The target is a DUF2059 domain-containing protein from Comamonadaceae.

Target sequence: MRRTTAWTFFFAATLAFGQSEDSALKMVKALRLGDNLAGLTYQIAKTTTTFKIVETTLNPQKADELLKAEMALVLPKYREQWNANLAQAWAPLMTAAEFDSVASDKQQSPFAGKFVSLQDKAGAAMKVNSEPLLKTVLKEVLSGVFEKATPKK

Starting nanobody, numbered sequentially like the target: QVQLQESGGGLVQAGGSLRLSCAASRSLSSLNNINWYRQPPGMQRELVATIISSGGTFYADSVKGRFTISRDRARNTVYLQMNSLKPEDTGVYYCNAEGLSSSSMEYGSYWGQGTQVTVSS

This is the structural model for those sequences.
């Protein structure tokens, strides 16, 4: 019999973590922290050899329009997971009550200073936990742009 | 960080063939694309061929129909098959890989040391 103490402890830890993460997610959405997915994707995509090929094949203006159009198709599929990853990055840094306060009152929150002081820590955690997702987003956007710019003969 | 090792260069007569290999230290699925560049004597480095993660390929006009880029995911290796070689194809050929760093969101560009291809007339 390999239960039960470990199961009980695991259940309690899971519940507590989930509540803090839910409040962190609320803050992420209220502050629109996830909007940086679009900017980061756009800036990186423009530096890639794939995009440079598309610019040469079309022209810079049409390539940029195609990139933005493809991002509009792709990014919505990943926004929810991106926000969840941000919430995971923030969750260990503040309490649920502190997250709720910042979500509601923003810069008027008594915890706004704490939020600002922790942005670098949250950003570092986000870089580690979200590289696979950003890689997937970039691959899908650039593959779509490439395929649409290089039609079949 | 990605390490790339080219091989397969050498001296060949015009009309001949060579196959270049580029072995990557990281899974090809973790990279956005792998490219072959060449630098002819006294000239700037130029893009020769690209394979992107979805399998799409691109070739410079000067090599279309003669060169083929391909990959072997199991061996983490990309190949450049060069047929109907011309003296103008002479140069140092570089493998180049692009992708996000495994520990950060920095987009990196990684280069091999290059392999010499010399096509004699």

All structures and binding outcomes here are computer predictions, not measurements.

What happens with S102N, in the nanobody's CDR3? Predicted binding stays about the same, so the starting design remains the reference. Serine only grazes the target's E131, and the slightly longer asparagine grazes K135 as well. Neither polar side chain makes a firm contact, which probably explains why the swap matters so little.

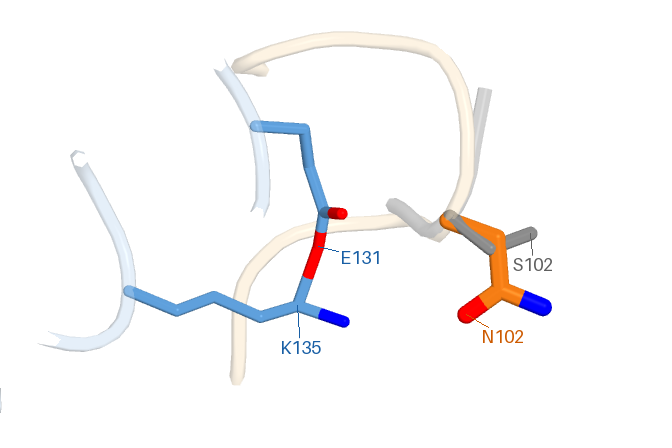
S102N beside target E131 and K135, with the old side chain in gray, the new one in orange and the target's residues in blue. Dashes in these pictures mark polar contacts in a single prediction; some don't hold up in repeat predictions, and the text doesn't count them.

How does L100Y, also in CDR3, fare? It is predicted to weaken binding greatly and is dropped. Leucine rests against the target's helical L134 and K135, while tyrosine leaves L134 and lies against E131, K135 and L138. Elsewhere, binder M105 gains target V128 but loses W82 and S130, and binder I52 loses target T50. The large, rigid ring may unsettle contacts well beyond its own site.

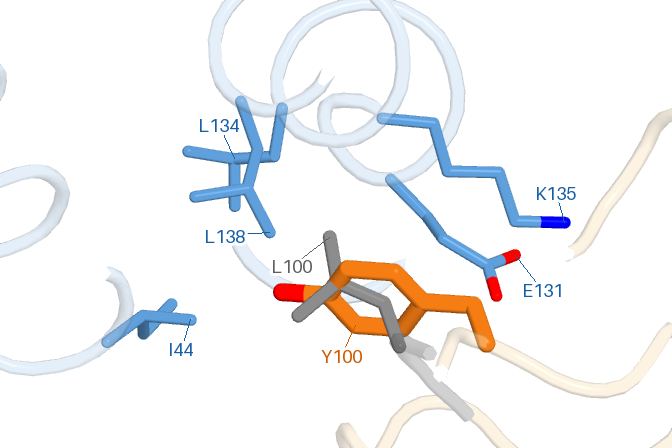
L100Y with target I44, E131, L134, K135 and L138.

What about T57M in CDR2 together with Y107K in CDR3? This mutant is predicted to weaken binding sharply, and neither swap is kept. Binder position 57 just brushes target F146 with either side chain. At 107, tyrosine lies against target I44 and T48, whereas lysine gives up both for T47. Binder N33 gains a hydrogen bond to target T50. Losing the ring's nonpolar contact is a plausible cause, though the two swaps cannot be separated here.

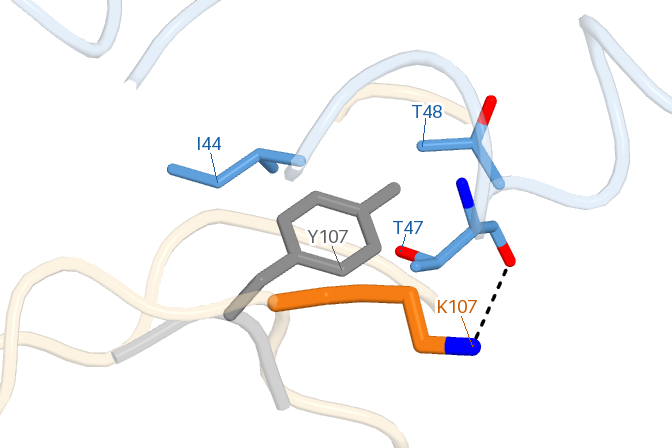
Y107K with target I44, T47 and T48.

And Y107F on its own? The swap is predicted to weaken binding, so tyrosine stays. Phenylalanine keeps the contacts with target I44 and T48, while binder N33 gains a hydrogen bond to target T50 and binder I52 reaches target S143. These contacts do not explain the loss. The hydroxyl is the only chemical difference, so it seems to matter, although it has no evident partner.

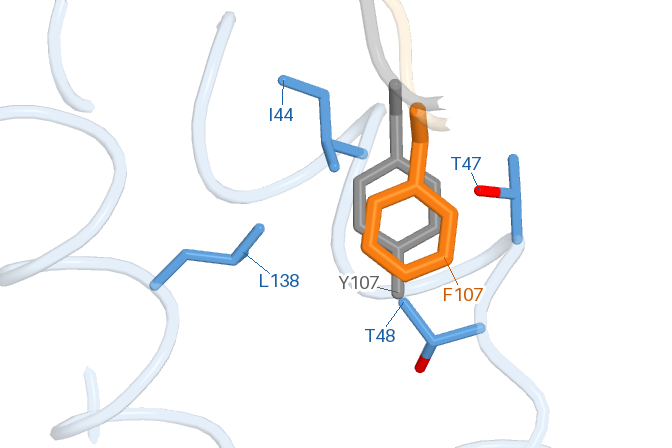
Y107F with target I44, T47, T48 and L138.

What does S30D do in CDR1? It is predicted to strengthen binding, and this mutant becomes the reference. Serine lightly touches target K135, and aspartate lightly touches both K135 and K139. A negative charge near these lysines is a likely benefit, since opposite charges attract even without close contact. The hydrogen bond from binder N33 to target T50 appears too, but it also appeared in mutants that fared poorly.

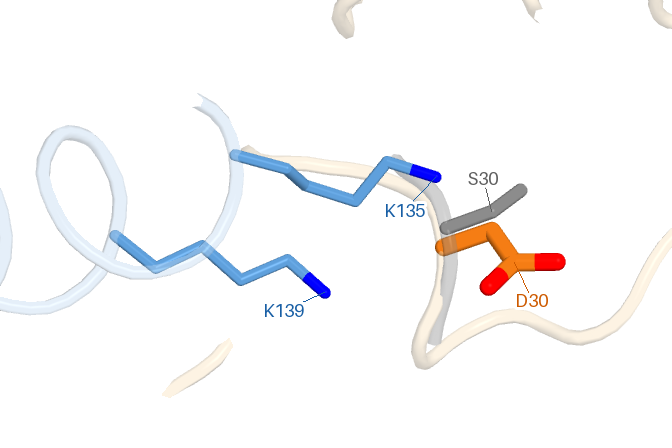
S30D with target K135 and K139.

How does L100F compare with this reference? A weakening of binding is predicted, and leucine is retained. Here leucine sits against target L134, K135 and L138. Phenylalanine keeps those neighbours and adds I44 and E131, but touching more of the target need not mean fitting it better. A flat ring may suit this spot less well than a branched aliphatic side chain.

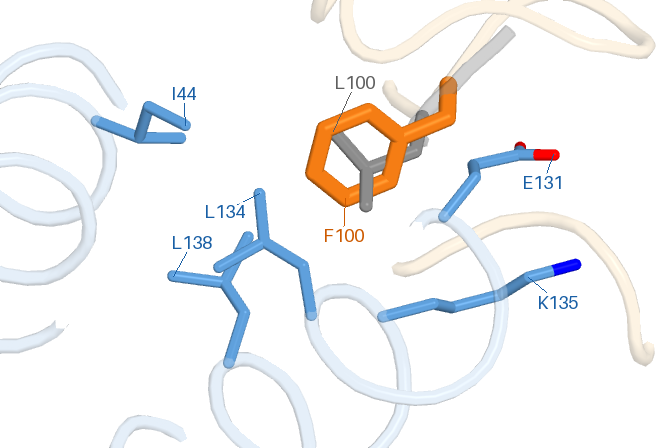
L100F with target I44, E131, L134, K135 and L138.

What comes of S104R in CDR3? Binding is predicted to be essentially unchanged, and the swap is set aside. Serine skims target K127 and E131, and arginine skims only K127. The new positive charge forms no salt bridge with E131, suggesting that this position lies at the margin of the interface.

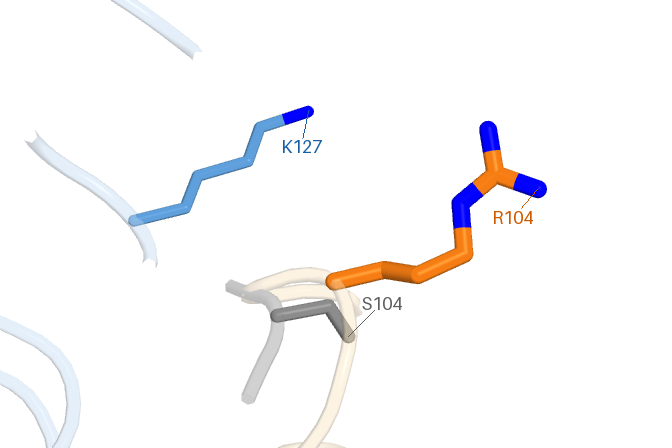
S104R with target K127.

What if the swap is L100G? It is predicted to weaken binding severely and is discarded. The mutant cannot be placed reliably on the target, so its contacts are unknown. Glycine removes the side chain that lay against target L134, K135 and L138 and makes the backbone more flexible. Either effect could undermine the hold of CDR3.

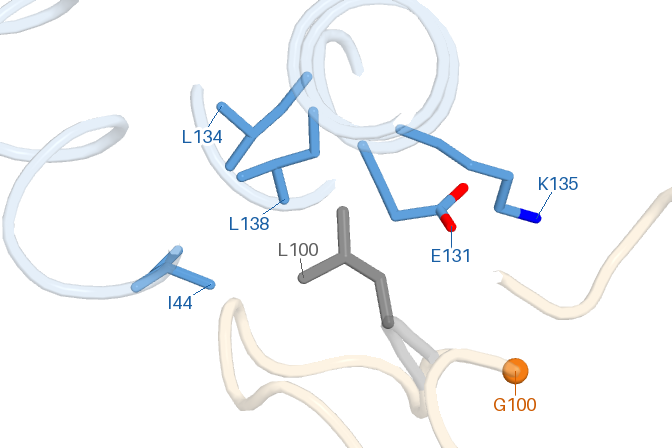
L100G laid onto the reference pose, with target I44, E131, L134, K135 and L138.

Where does N33S, in CDR1, lead? The mutant is predicted to strengthen binding and takes over as the reference, carrying S30D with it. Asparagine makes a hydrogen bond to target T50, while serine only grazes that residue. The contacts alone do not account for the gain. Perhaps the smaller side chain lets the loop settle more comfortably, and the lost bond was worth little.

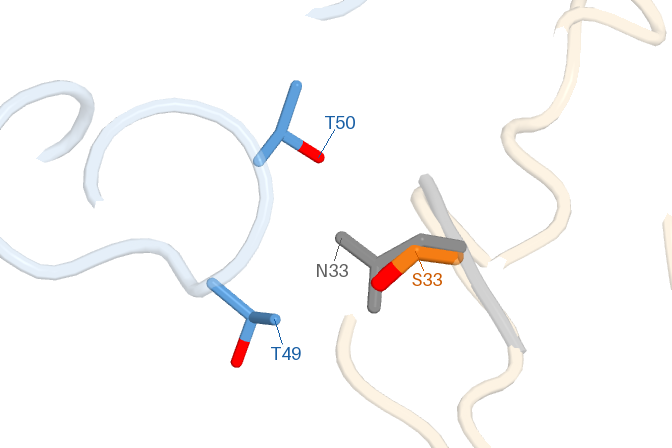
N33S with target T49 and T50.

What is the effect of S54Y in CDR2? It is predicted to weaken binding, so serine remains. In the reference, serine is only in light contact with target S143 and E147, while tyrosine presses against K139 and S143. The added contact brings no benefit, possibly because this polar stretch of helix offers a bulky ring little nonpolar surface.

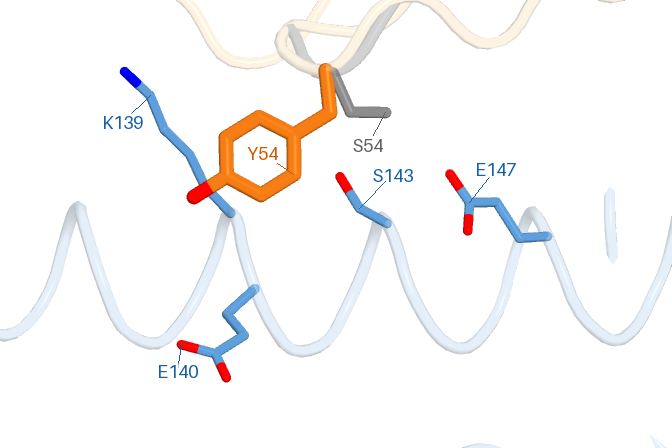
S54Y with target K139, E140, S143 and E147.

What happens when CDR1 takes D30Y? The swap is predicted to weaken binding, and aspartate is kept. In the present reference, aspartate forms a salt bridge with target K135, which tyrosine merely brushes. The binder's framework residue L47 also loses contact with target T49. With aspartate preferred over both serine and tyrosine, negative charge looks like the useful feature here.

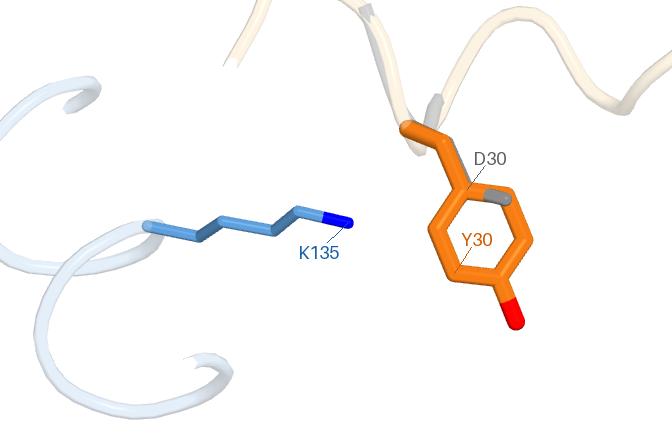
D30Y with target K135.

How does S53D in CDR2 turn out? Predicted binding hardly moves, and the reference stands. Serine already rests against target K139, and aspartate keeps that contact while adding a salt bridge to it. A charged group must shed some water to form such a pair, and that cost may cancel the attraction here.

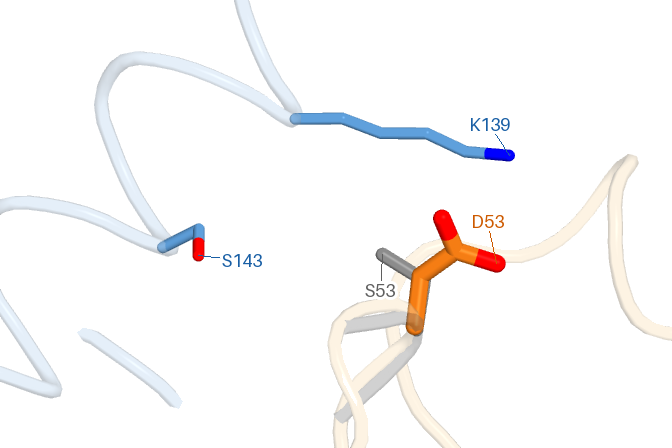
S53D with target K139 and S143.

What about S102D and S104N together in CDR3? The pair is predicted to leave binding much as it is, and neither is carried forward. Binder S102 has no stable contact, whereas aspartate forms a salt bridge with target K135 but also sits near the negative E131. Attraction and repulsion may offset each other. At 104, asparagine skims target K127 just as serine does.

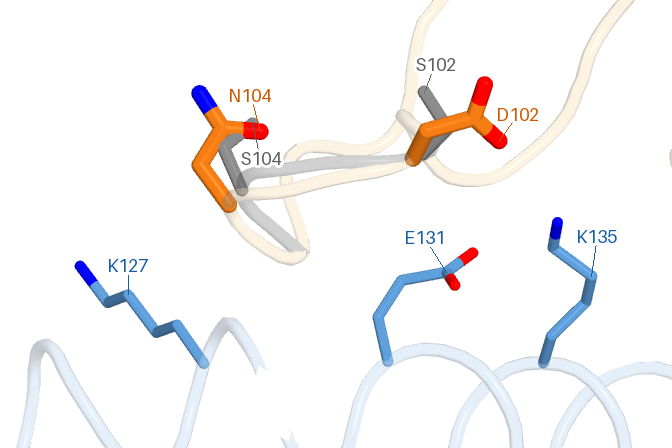
S102D and S104N with target K127, E131 and K135.

What does I52V do in CDR2? The swap is predicted to weaken binding and is not adopted. Isoleucine lies against target T50, S143 and F146, while valine, one carbon smaller, keeps T50 and F146 but no longer reaches S143. The extra carbon probably helps fill the space between these helical residues.

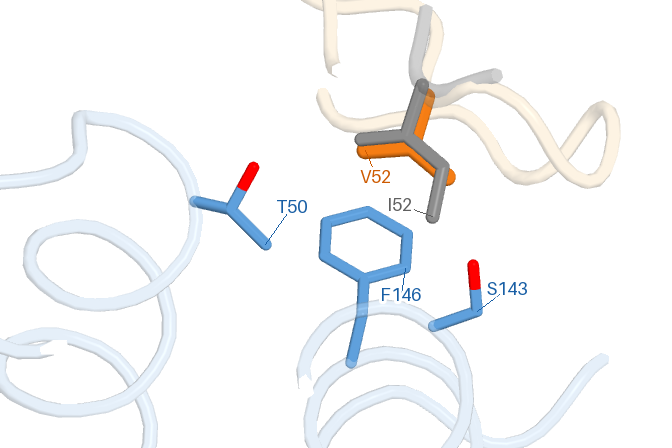
I52V with target T50, S143 and F146.

How do N32K in CDR1 and L100R in CDR3 fare together? They are predicted to weaken binding substantially, and both are dropped. In the reference, binder N32 makes a hydrogen bond to target T50, and binder L100 rests against target L134 and K135. The mutant has no dependable modelled position on the target. Added positive charge near the target's K135 and K139 could be repulsive, and the leucine is lost as well, but neither swap can be blamed individually.

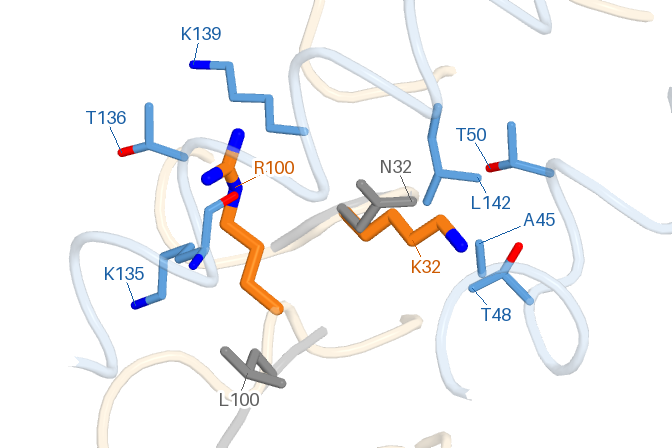
L100R and N32K laid onto the reference pose, with target A45, T48, T50, K135, T136, K139 and L142.

What does L100F do now that the reference includes N33S? Again it is predicted to weaken binding, and leucine stays. Leucine contacts target L134 and K135, while phenylalanine also spreads onto I44, E131 and L138. The same outcome in both backgrounds supports the idea that shape matters more here than sheer contact area.

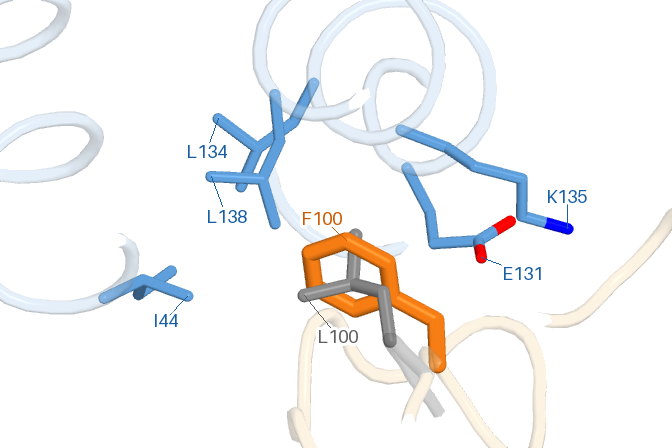
L100F with target I44, E131, L134, K135 and L138.

What follows from N32I in CDR1 combined with M105F in CDR3? Together they are predicted to strengthen binding, making this mutant the reference. At binder position 32, asparagine's hydrogen bond to target T50 gives way to isoleucine resting against K139, whose side chain has a nonpolar stem. At 105, methionine sits among target W82, M126, K127, S130 and L134, and phenylalanine keeps all of these while adding L40 and E131. Binder S103 also comes against target V128. The ring may fill this partly hydrophobic pocket better, but either swap, or both, could supply the gain.

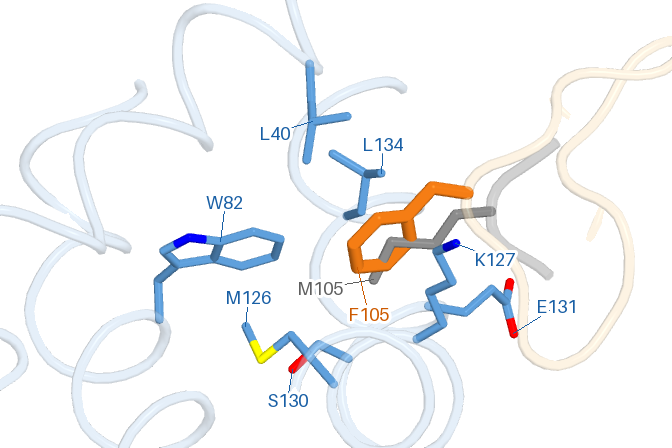
M105F with target L40, W82, M126, K127, S130, E131 and L134.

The best design overall carries S30D, N32I, N33S and M105F, and is predicted to bind far more strongly than the starting nanobody, with a confidently modelled interface.

Final sequence: QVQLQESGGGLVQAGGSLRLSCAASRSLSDLISINWYRQPPGMQRELVATIISSGGTFYADSVKGRFTISRDRARNTVYLQMNSLKPEDTGVYYCNAEGLSSSSFEYGSYWGQGTQVTVSS

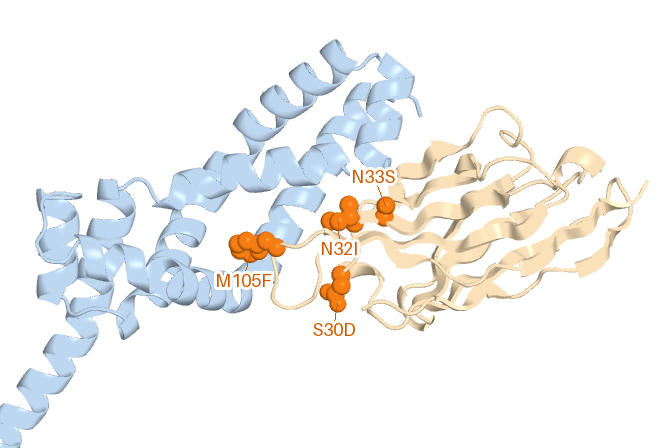
The final complex, with the target in pale blue, the binder in pale orange and the side chains that differ from the start as orange spheres.

So what does this target want from a binder? The predictions favor well-fitted, largely nonpolar side chains against its helices. In CDR3, that means leucine at 100 against target L134, K135 and L138, and tyrosine at 107 against I44 and T48. Phenylalanine at 105, by target L40 and W82, is favored jointly with isoleucine at 32, by K139. In CDR2, isoleucine at 52 suits target T50, S143 and F146. Binder N35, L47, T50, F58 and the hydrogen-bonding E98 complete the modelled interface around target T49, I53 and F146, though their importance is untested.

Among polar positions, the predictions favor aspartate at binder 30, facing target K135, and serine at 33 and 54, while the swaps at 53, 102 and 104 make little difference. They disfavor rings or glycine at 100, valine at 52, tyrosine at 30 or 54, and loss of the tyrosine at 107. Positive charges at 32 and 100 are also disfavored, at least together. An extra contact or salt bridge is not enough by itself to improve predicted binding.